# Redesigning a Minibinder for an Arginine Transporter's ATPase, Swap by Swap

The target is the ATP-binding component of a gammaproteobacterial arginine transport system, the subunit that hydrolyzes ATP to power import. The binder is a 63-residue minibinder with a short N-terminal strand followed by two helices.

Target sequence: MRHARADKLLERLTPYADRFPLHLSGGQQQRVAIARALMMEPQVLLFDEPTAALDPEITAQIVSIIRELAQTHITQVIVTHEVEVARKTASQVVYMENGRIIEQGDASHFTQPQTDAFAHYLSH

Starting binder sequence: SSDFEREPIPQPGEKPSARQRRIFQIAVEILERRAREAGPGVTMSDIMAAVAEELARRVRRMQ

Predicted structure:
């Protein structure tokens, strides 16, 4: 609905609007970045390692925000190496190695992996 | 939704719509292609920025 207007704003705010990977240190900085992105009324949020280098308390806050956003029509794509974060937030999972999809499916794949590669990765 | 190994039963908004699943699959397709085509010195951050730009264009066209 507002994406045509977002395109006009993007031309004026390109450094901010074209970059949805949210790589900010500290949990409060991450929450601010998420809030700023939401002001553009996006259909999609792309998170690039949203909880990397955060302590458990701040990680839980970011996970809670992601789960709240899952109740909206916004599509979230989360790239993370933290298995427990992916398990707590994902309804769909894609496991990739060297730019190739090895396994994908719903969240049952976290408990019943279909490939030895993903099973090995989950054992860490 | 009960397939998740987590504490409470998921809320209804935790199940993606058909549109959300389609957008997610487009994002995965772009990510796979760009990650596969990335040359030396290209970081994941570079790849994700390119994915975001291309995905924004594709989602806009779905309107």
């Amino acid at each position: 609905m507002r994406h045509a207007r977002a395109d006009k704003l993007l031309e004026r705010l390109t450094p901010y609007a074209d970059r949805f990977p949210l790589h900010l240190s500290g949990g409060q900085q991450q929450r601010v970045a998420i809030a700023r992105a939401l002001m553009m009324e996006p259909q999609v949020l792309l998170f690039d390692e949203p909880t990397a280098a955060l302590d458990p308390e701040i990680t839980a806050q970011i996970v809670s925000i992601i789960r709240e956003l899952a109740q909206t029509h916004i599509t979230q794509v989360i790239v993370t190496h933290e298995v427990e974060v992916a398990r707590k937030t994902a309804s769909q999972v894609v496991y990739m190695e060297n730019g190739r999809i090895i396994e994908q499916g719903d969240a049952s794949h976290f408990t019943q992996p279909q490939t030895d590669a993903f099973a090995h990765y989950l054992s860490h | 939704s009960s397939d998740f190994e987590r504490e409470p039963i998921p809320q209804p908004g935790e199940k993606p719509s058909a549109r959300q699943r389609r957008i997610f699959q487009i994002a995965v397709e772009i990510l796979e292609r760009r990650a596969r085509e990335a040359g030396p010195g290209v970081t994941m951050s570079d790849i994700m920025a390119a994915v975001a730009e291309e995905l924004a264009r594709r989602v806009r066209r779905m309107q």

Structures and outcomes alike were computed by a model, not measured at the bench.

In the starting pose, helix 1 did much of the work. The binder's I23, F24, A27, V28 and L31 lay against a largely nonpolar stretch of the target that included V44, V77, V94 and M96, while Q20 and E32 hydrogen-bonded to the target's backbone. Helix 2 added M48, V51 and L55 around the target's L46 and V44. Near the N-terminus, Q11 rested on the target's Q71. Each mutant below carried two swaps and was compared with the baseline, meaning the best design up to that point.

## 1. P8→L and A56→H

P8 sat in the N-terminal strand and A56 in helix 2, neither with a steady target contact. The binder bearing P8→L and A56→H was predicted to outperform the baseline by a large margin, and both swaps were kept. L8 paired backbone to backbone with the target's T80 and nestled among V83, A86, Y95, F118 and Y121. H56 met F20. The pose also shifted, bringing E5 into backbone pairing with N98 and R6 against Y95 and Y121. A likely factor is that leucine suits this mostly nonpolar pocket, though the paired swaps can't be separated.

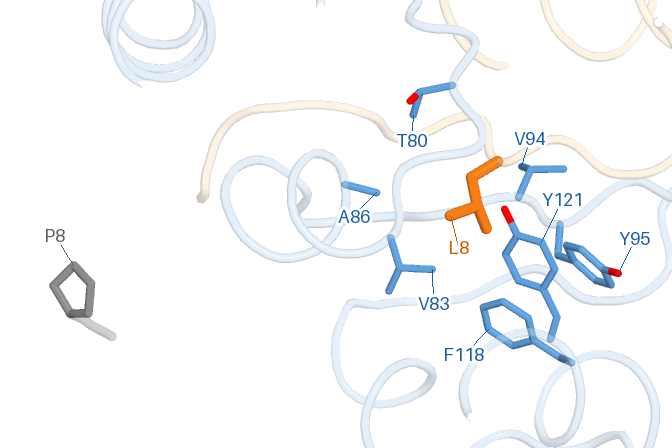
Close-up of P8→L, with the old side chain gray, the new one orange and target residues including T80, V83, Y95, F118 and Y121 blue. Throughout, dashed lines are the polar contacts of just the one model drawn; the discussion ignores those that don't recur across predictions.

## 2. E7→H and L8→M

Both residues were neighbors in the strand. In the E7→H, L8→M variant, the interaction with the target was predicted to be preserved, so the baseline stayed put. E7 had touched the target's V79 close to the like-charged E49; H7 kept V79, added M96 and retained its backbone pairing there. M8 still paired with T80 and filled much the same pocket, reaching H81 and V93 while losing Y95. Methionine is also nonpolar, which probably explains why it was tolerated.

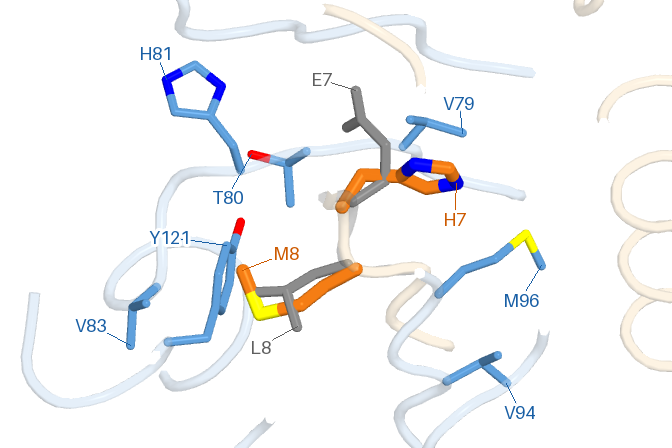
Close-up of E7→H and L8→M beside the target's V79, T80, V83, M96 and Y121.

## 3. P12→V and L55→K

P12, at the end of the strand, rested on the target's I66, Q76, I78 and T89. L55, in helix 2, only grazed V44 and L46. Binding of the target by this binder after P12→V and L55→K was predicted to deteriorate severely, and neither swap was kept. The model could not place the mutant reliably, so its new contacts can't be read. Lysine's charge may sit poorly beside V44 and L46, but the result doesn't show which swap did the damage.

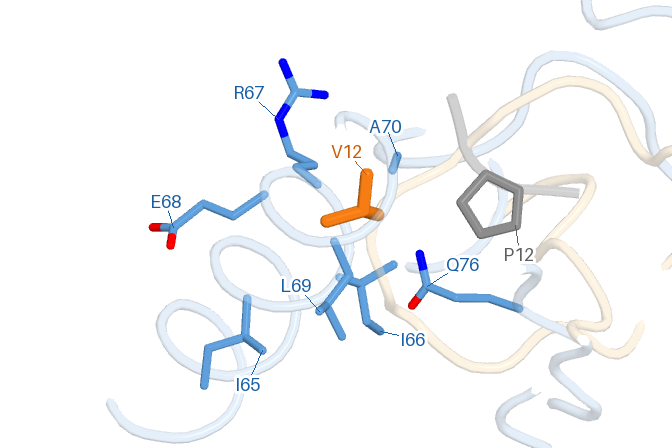
Close-up of P12→V, laid onto the earlier design's pose, near the target's I66, A70 and Q76.

## 4. Q11→L and R36→Q

Q11 lay in the strand, its backbone bonded to the target's S91 and Q92; R36 sat in helix 1 against G99 and R100. The binder bearing Q11→L and R36→Q was predicted to outperform the baseline, and both swaps were carried forward. L11 kept the backbone bonds and laid its side chain on Q92. Q36 hydrogen-bonded to R100 and to the backbone of G99, while R6 lost its contact with E97. Removing a positive charge beside the target's R100 may have helped, but L11 could equally have contributed.

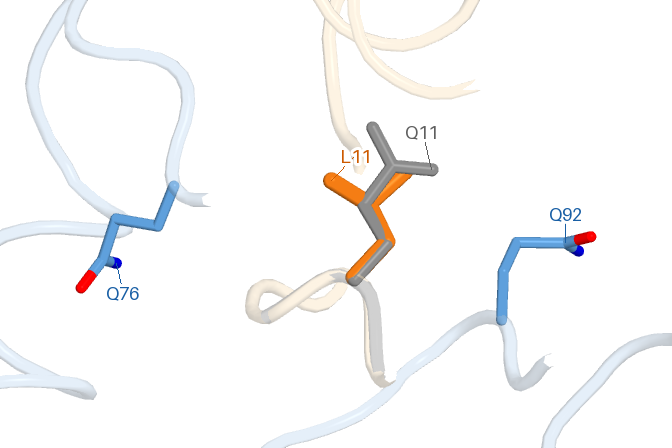
Close-up of Q11→L beside the target's Q76 and Q92.

## 5. E7→V and L8→K

These swaps returned to the two neighboring strand positions. In the E7→V, L8→K variant, the interaction with the target was predicted to be weakened, and the baseline was unchanged. V7 lost the hydrogen bond E7 had made to the target's H81, but touched H81, V79 and M96. K8 gained hydrogen bonds to Y121 and the backbone of H81, and still lay against V83, A86 and F118. Those new bonds evidently didn't compensate, perhaps because a charged lysine fits poorly in a largely nonpolar pocket.

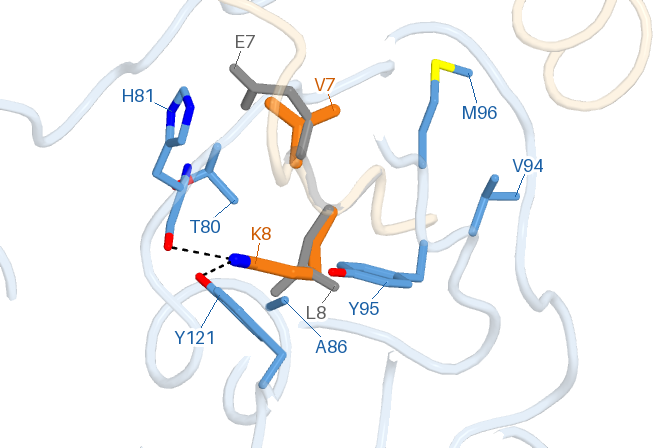
Close-up of E7→V and L8→K near the target's H81, A86, Y95, M96 and Y121.

## 6. Q25→D and A52→T

Q25, in helix 1, made only a marginal contact with the target's Q104; A52, in helix 2, was similarly marginal to L46. Binding of the target by this binder after Q25→D and A52→T was predicted to remain comparable, leaving the baseline in place. D25 touched nothing steadily, while T52 settled on L46, joined there by L55. R21 also reached Q92. With so little contact at either position to begin with, the small effect is unsurprising.

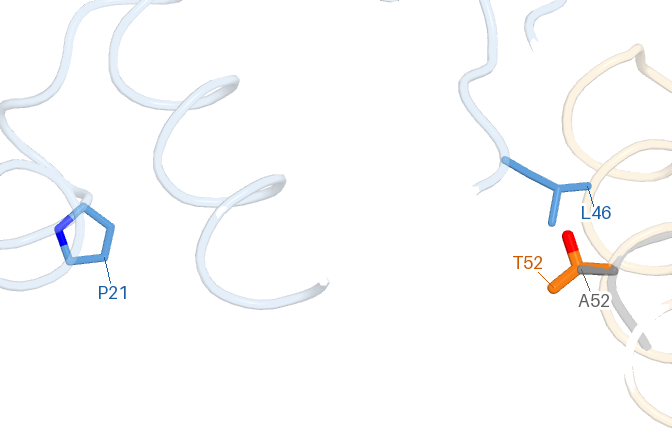
Close-up of A52→T beside the target's P21 and L46.

## 7. E5→S and L11→A

E5 paired through its backbone with the target's N98 at the start of the strand; L11 paired with S91 and Q92 and covered Q92 farther along. The binder bearing E5→S and L11→A was predicted to underperform the baseline badly, so both swaps were dropped. The pose shifted: S5 and A11 lost those backbone bonds, F4 lost its own pairing with N98, and R6 left Y95 and Y121. Alanine's smaller side chain may have held the strand less well, but E5→S changed at the same time.

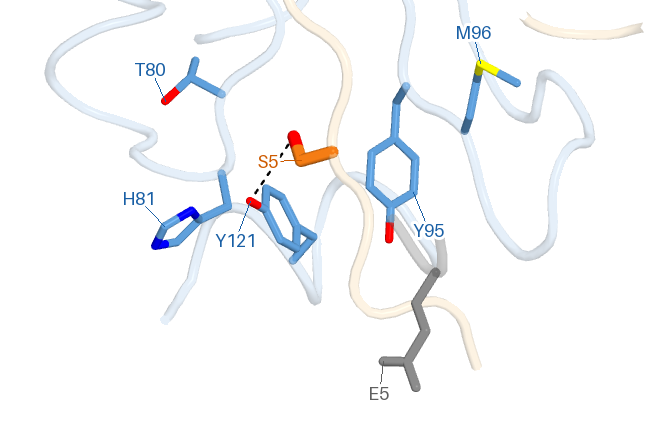
Close-up of E5→S, with the old binder laid onto the new pose, near the target's T80, H81, M96 and Y121.

## 8. F4→H and G13→L

F4 paired with the target's N98 at one end of the strand region, and G13 with T89 at the other. In the F4→H, G13→L variant, the interaction with the target was predicted to be weakened, and the baseline stood. H4 lost its steady contact. L13 kept a backbone bond to S91 and touched A70, but gave up the pairing with T89. Q20 also came away from T75. Leucine's bulk may have disturbed the backbone at G13, though the loss at F4 could matter too.

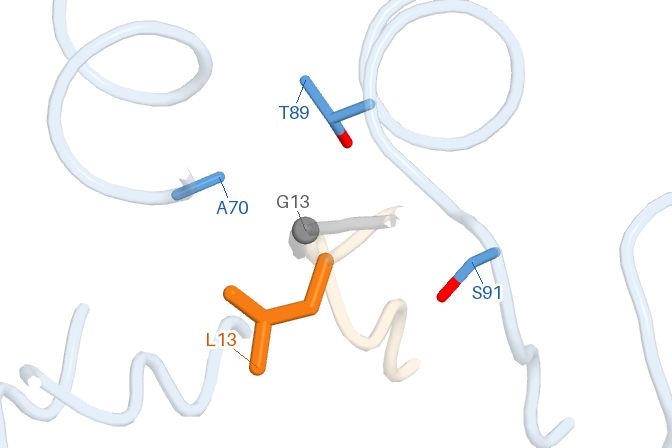
Close-up of G13→L near the target's A70, T89 and S91.

## 9. I9→V and P10→I

Both positions were in the middle of the strand. Binding of the target by this binder after I9→V and P10→I was predicted to improve, and both swaps joined the baseline. V9 kept its backbone pairing with the target's V94 and its contact with M96, and now touched V79. I10 held on to I78, A86 and A90, added V93 and gained backbone pairing with I78. Proline lacks the backbone N–H that isoleucine has, which may explain the new pairing, though the gain belongs to the pair of swaps.

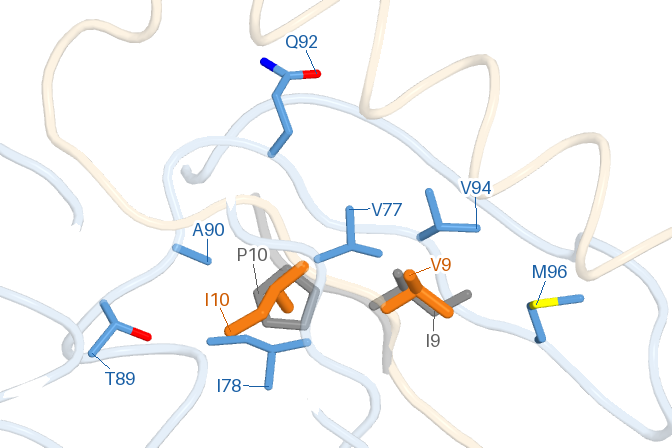
Close-up of I9→V and P10→I along the target's I78, A90, V94 and M96.

## 10. M48→D and A52→V

Both swaps were in helix 2. M48 covered the target's L46, D48 and V79, while A52 only brushed L46. The binder bearing M48→D and A52→V was predicted to perform like the baseline, which remained unchanged. The binder's new D48 hydrogen-bonded to the target's H23, and V52 moved onto P21. L31 and V51 lost contacts with M96 and L46, while S1 and S2 formed hydrogen bonds to the target's own D48. These polar gains may have offset the lost nonpolar contacts.

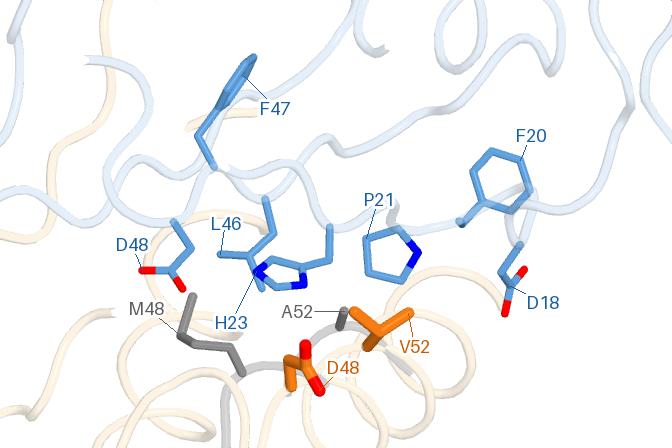
Close-up of M48→D and A52→V near the target's P21, H23, L46 and D48.

## 11. L8→M and Q63→D

L8 again faced its strand pocket; Q63, at the C-terminus, had no steady contact. In the L8→M, Q63→D variant, the interaction with the target was predicted to be preserved, so the baseline held. M8 kept its backbone pairing with T80 and its contacts with V83, F118 and Y121, trading Y95 for H81, A86 and V93. D63 picked up a hydrogen bond to Q43. As before, methionine probably worked here because it is also nonpolar.

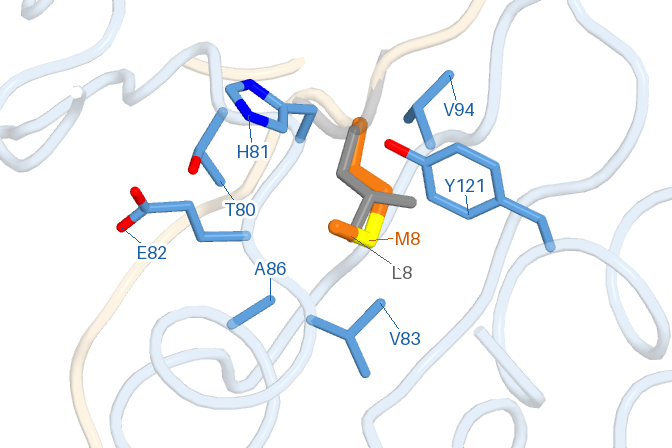
Close-up of L8→M among the target's T80, H81, V83, A86 and Y121.

## 12. E7→Q and R19→E

E7 sat in the strand near the target's E49, and R19 in helix 1 hydrogen-bonded to Q43. Binding of the target by this binder after E7→Q and R19→E was predicted to remain comparable, and neither swap was adopted. Q7 kept V79 and its backbone pairing with M96 but lost a hydrogen bond to the backbone of H81. E19 lost Q43, which Q63 then picked up. Easing the like-charge clash with E49 may have balanced the lost bond.

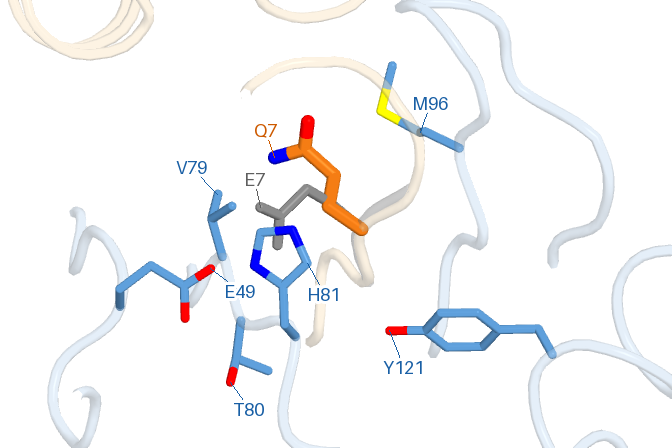
Close-up of E7→Q beside the target's E49, V79, H81 and M96.

## 13. E5→D and Q63→R

E5 paired through its backbone with the target's N98, while Q63 had no steady contact. The binder bearing E5→D and Q63→R was predicted to perform like the baseline, which carried on. D5 kept the pairing with N98, and R63 still touched nothing steadily. Aspartate preserves glutamate's negative charge, so little changed in either contact or chemistry.

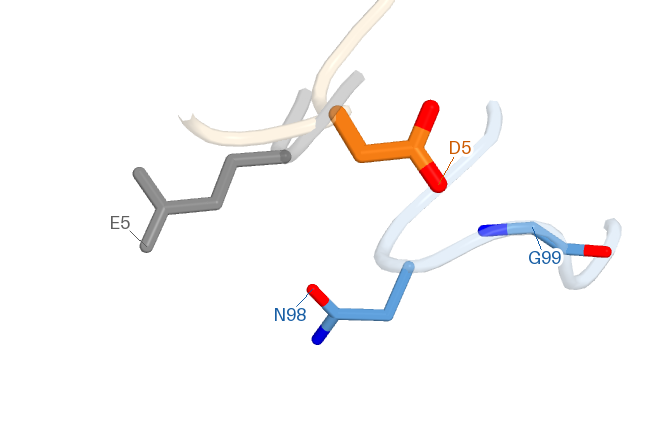
Close-up of E5→D near the target's N98 and G99.

## 14. L11→M and A49→E

L11 lay in the strand over the target's Q92; A49, in helix 2, made no steady contact. In the L11→M, A49→E variant, the interaction with the target was predicted to be preserved, and the baseline didn't move. M11 reproduced every listed contact, including the backbone bonds to S91 and Q92, and E49 remained without a partner. Methionine, also nonpolar and fairly large, seems an adequate stand-in for leucine.

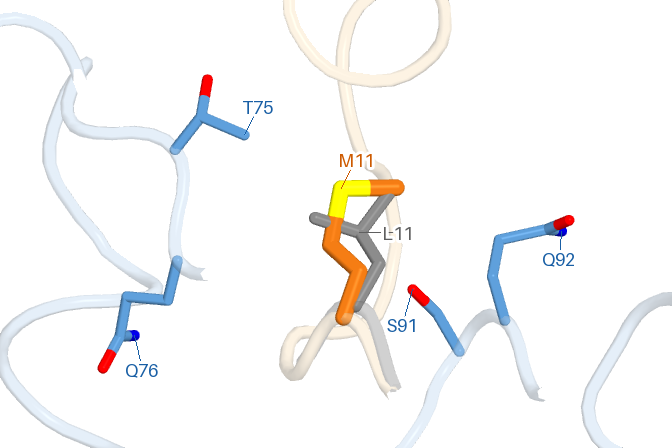
Close-up of L11→M near the target's Q76, S91 and Q92.

## 15. G13→L and R60→W

G13 paired with the target's T89 just after the strand; R60, near the end of helix 2, had no steady contact. Binding of the target by this binder after G13→L and R60→W was predicted to deteriorate, so both swaps were rejected. L13 again lost T89 and touched A70, while W60 found no partner. P16 left S91, and Q20 lost its bonds to the backbone of T72 and I74. With G13→L weakening two different mutants, leucine's bulk is the likelier culprit, though not an isolated one.

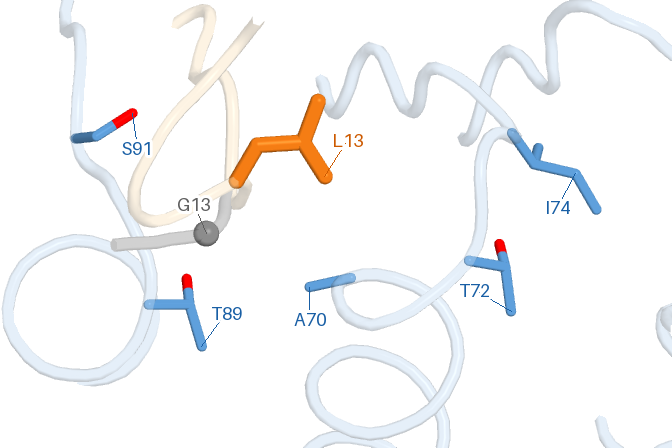
Close-up of G13→L near the target's A70, T72, T89 and S91.

## 16. R6→K and A49→I

R6, in the strand, lay against the target's Y95 and Y121; A49, in helix 2, had no steady contact. The binder bearing R6→K and A49→I was predicted to perform like the baseline, which stayed as it was. K6 held Y121 but let go of Y95, I49 stayed without a partner, and L55 lost V44. Keeping the positive charge beside Y121 may have been enough to compensate.

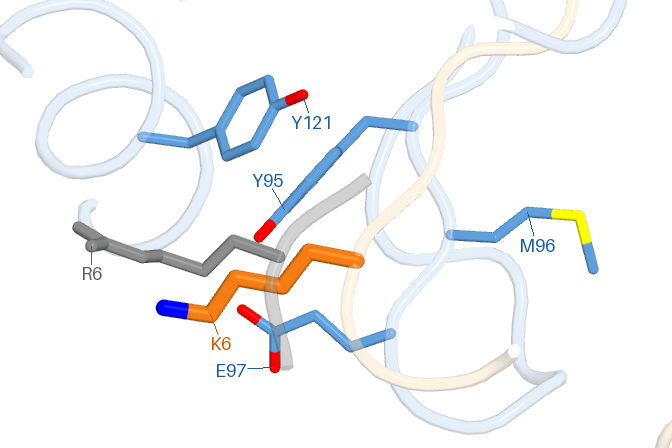
Close-up of R6→K near the target's Y95, E97 and Y121.

## 17. E5→Q and Q20→V

E5 paired with the target's N98; Q20, in helix 1, hydrogen-bonded to the backbone of T72 and I74 and touched T75. In the E5→Q, Q20→V variant, the interaction with the target was predicted to be preserved, and the baseline was retained. Q5 kept its pairing. V20 lost both hydrogen bonds but stayed on T75, while I23 lost V44. The contacts don't clearly explain why those losses cost so little.

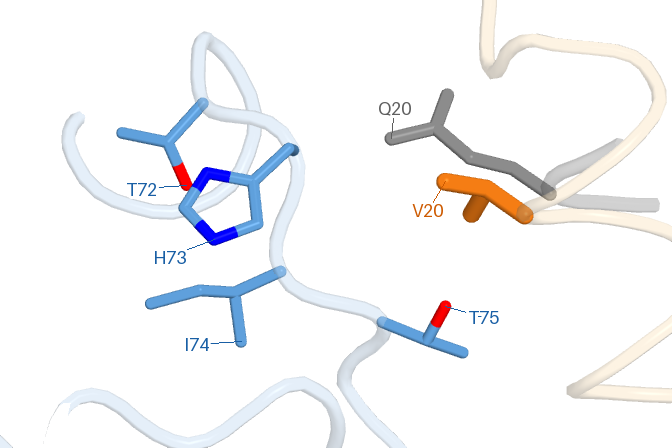
Close-up of Q20→V near the target's T72, I74 and T75.

## The final design

The overall best was the mutant from trial 9, carrying P8→L, I9→V, P10→I, Q11→L, R36→Q and A56→H. It was predicted to bind far better than the starting design, in a pose the model held with confidence.

Final binder sequence: SSDFERELVILPGEKPSARQRRIFQIAVEILERRAQEAGPGVTMSDIMAAVAEELHRRVRRMQ

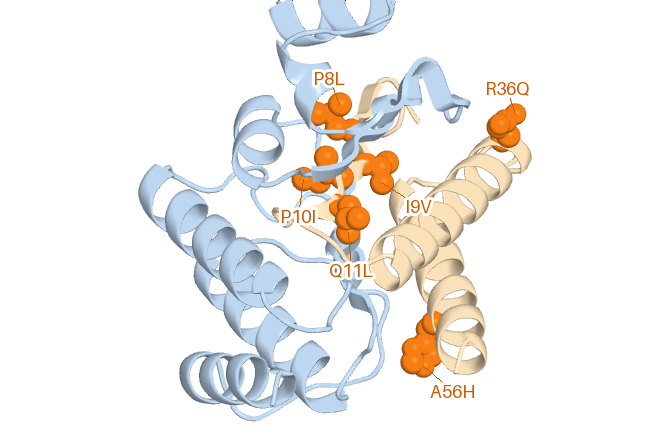
The whole final complex, with the target pale blue, the binder pale orange and the side chains that differ from the start shown as orange spheres.

## What this target wants from a binder

The predictions favor a binder strand, roughly residues 4 to 13, that pairs with the target's backbone from N98 through M96, V94 and Q92, and also at T80, I78 and T89. Position 8 wants a nonpolar side chain: leucine and methionine both suited the pocket around V83, F118 and Y121, while lysine came with a weaker result, albeit alongside E7→V. Valine at 9 and isoleucine at 10 improved the design together, so neither can claim the credit.

At position 11, leucine and methionine both served, while alanine appeared in a much weaker mutant that also carried E5→S. Keeping P12 looks prudent, though its only test was clouded by L55→K. G13 is best left alone, since leucine there accompanied a weaker result twice.

Helix 1 supplies I23, F24, A27, V28 and L31 against the target's V44, V77, V94 and M96. None of these was swapped, so keeping them nonpolar is a reading of the contacts rather than a tested rule. Glutamine at 36 suits the space beside R100, but it arrived with Q11→L.

Other positions look forgiving. E7 accepted histidine or glutamine, E5 accepted aspartate or glutamine, and R6→K, Q20→V and M48→D each came through without a clear change. What the predictions advise against is charge in the position 8 pocket, bulk at G13 and, more tentatively, a side chain as small as alanine at 11.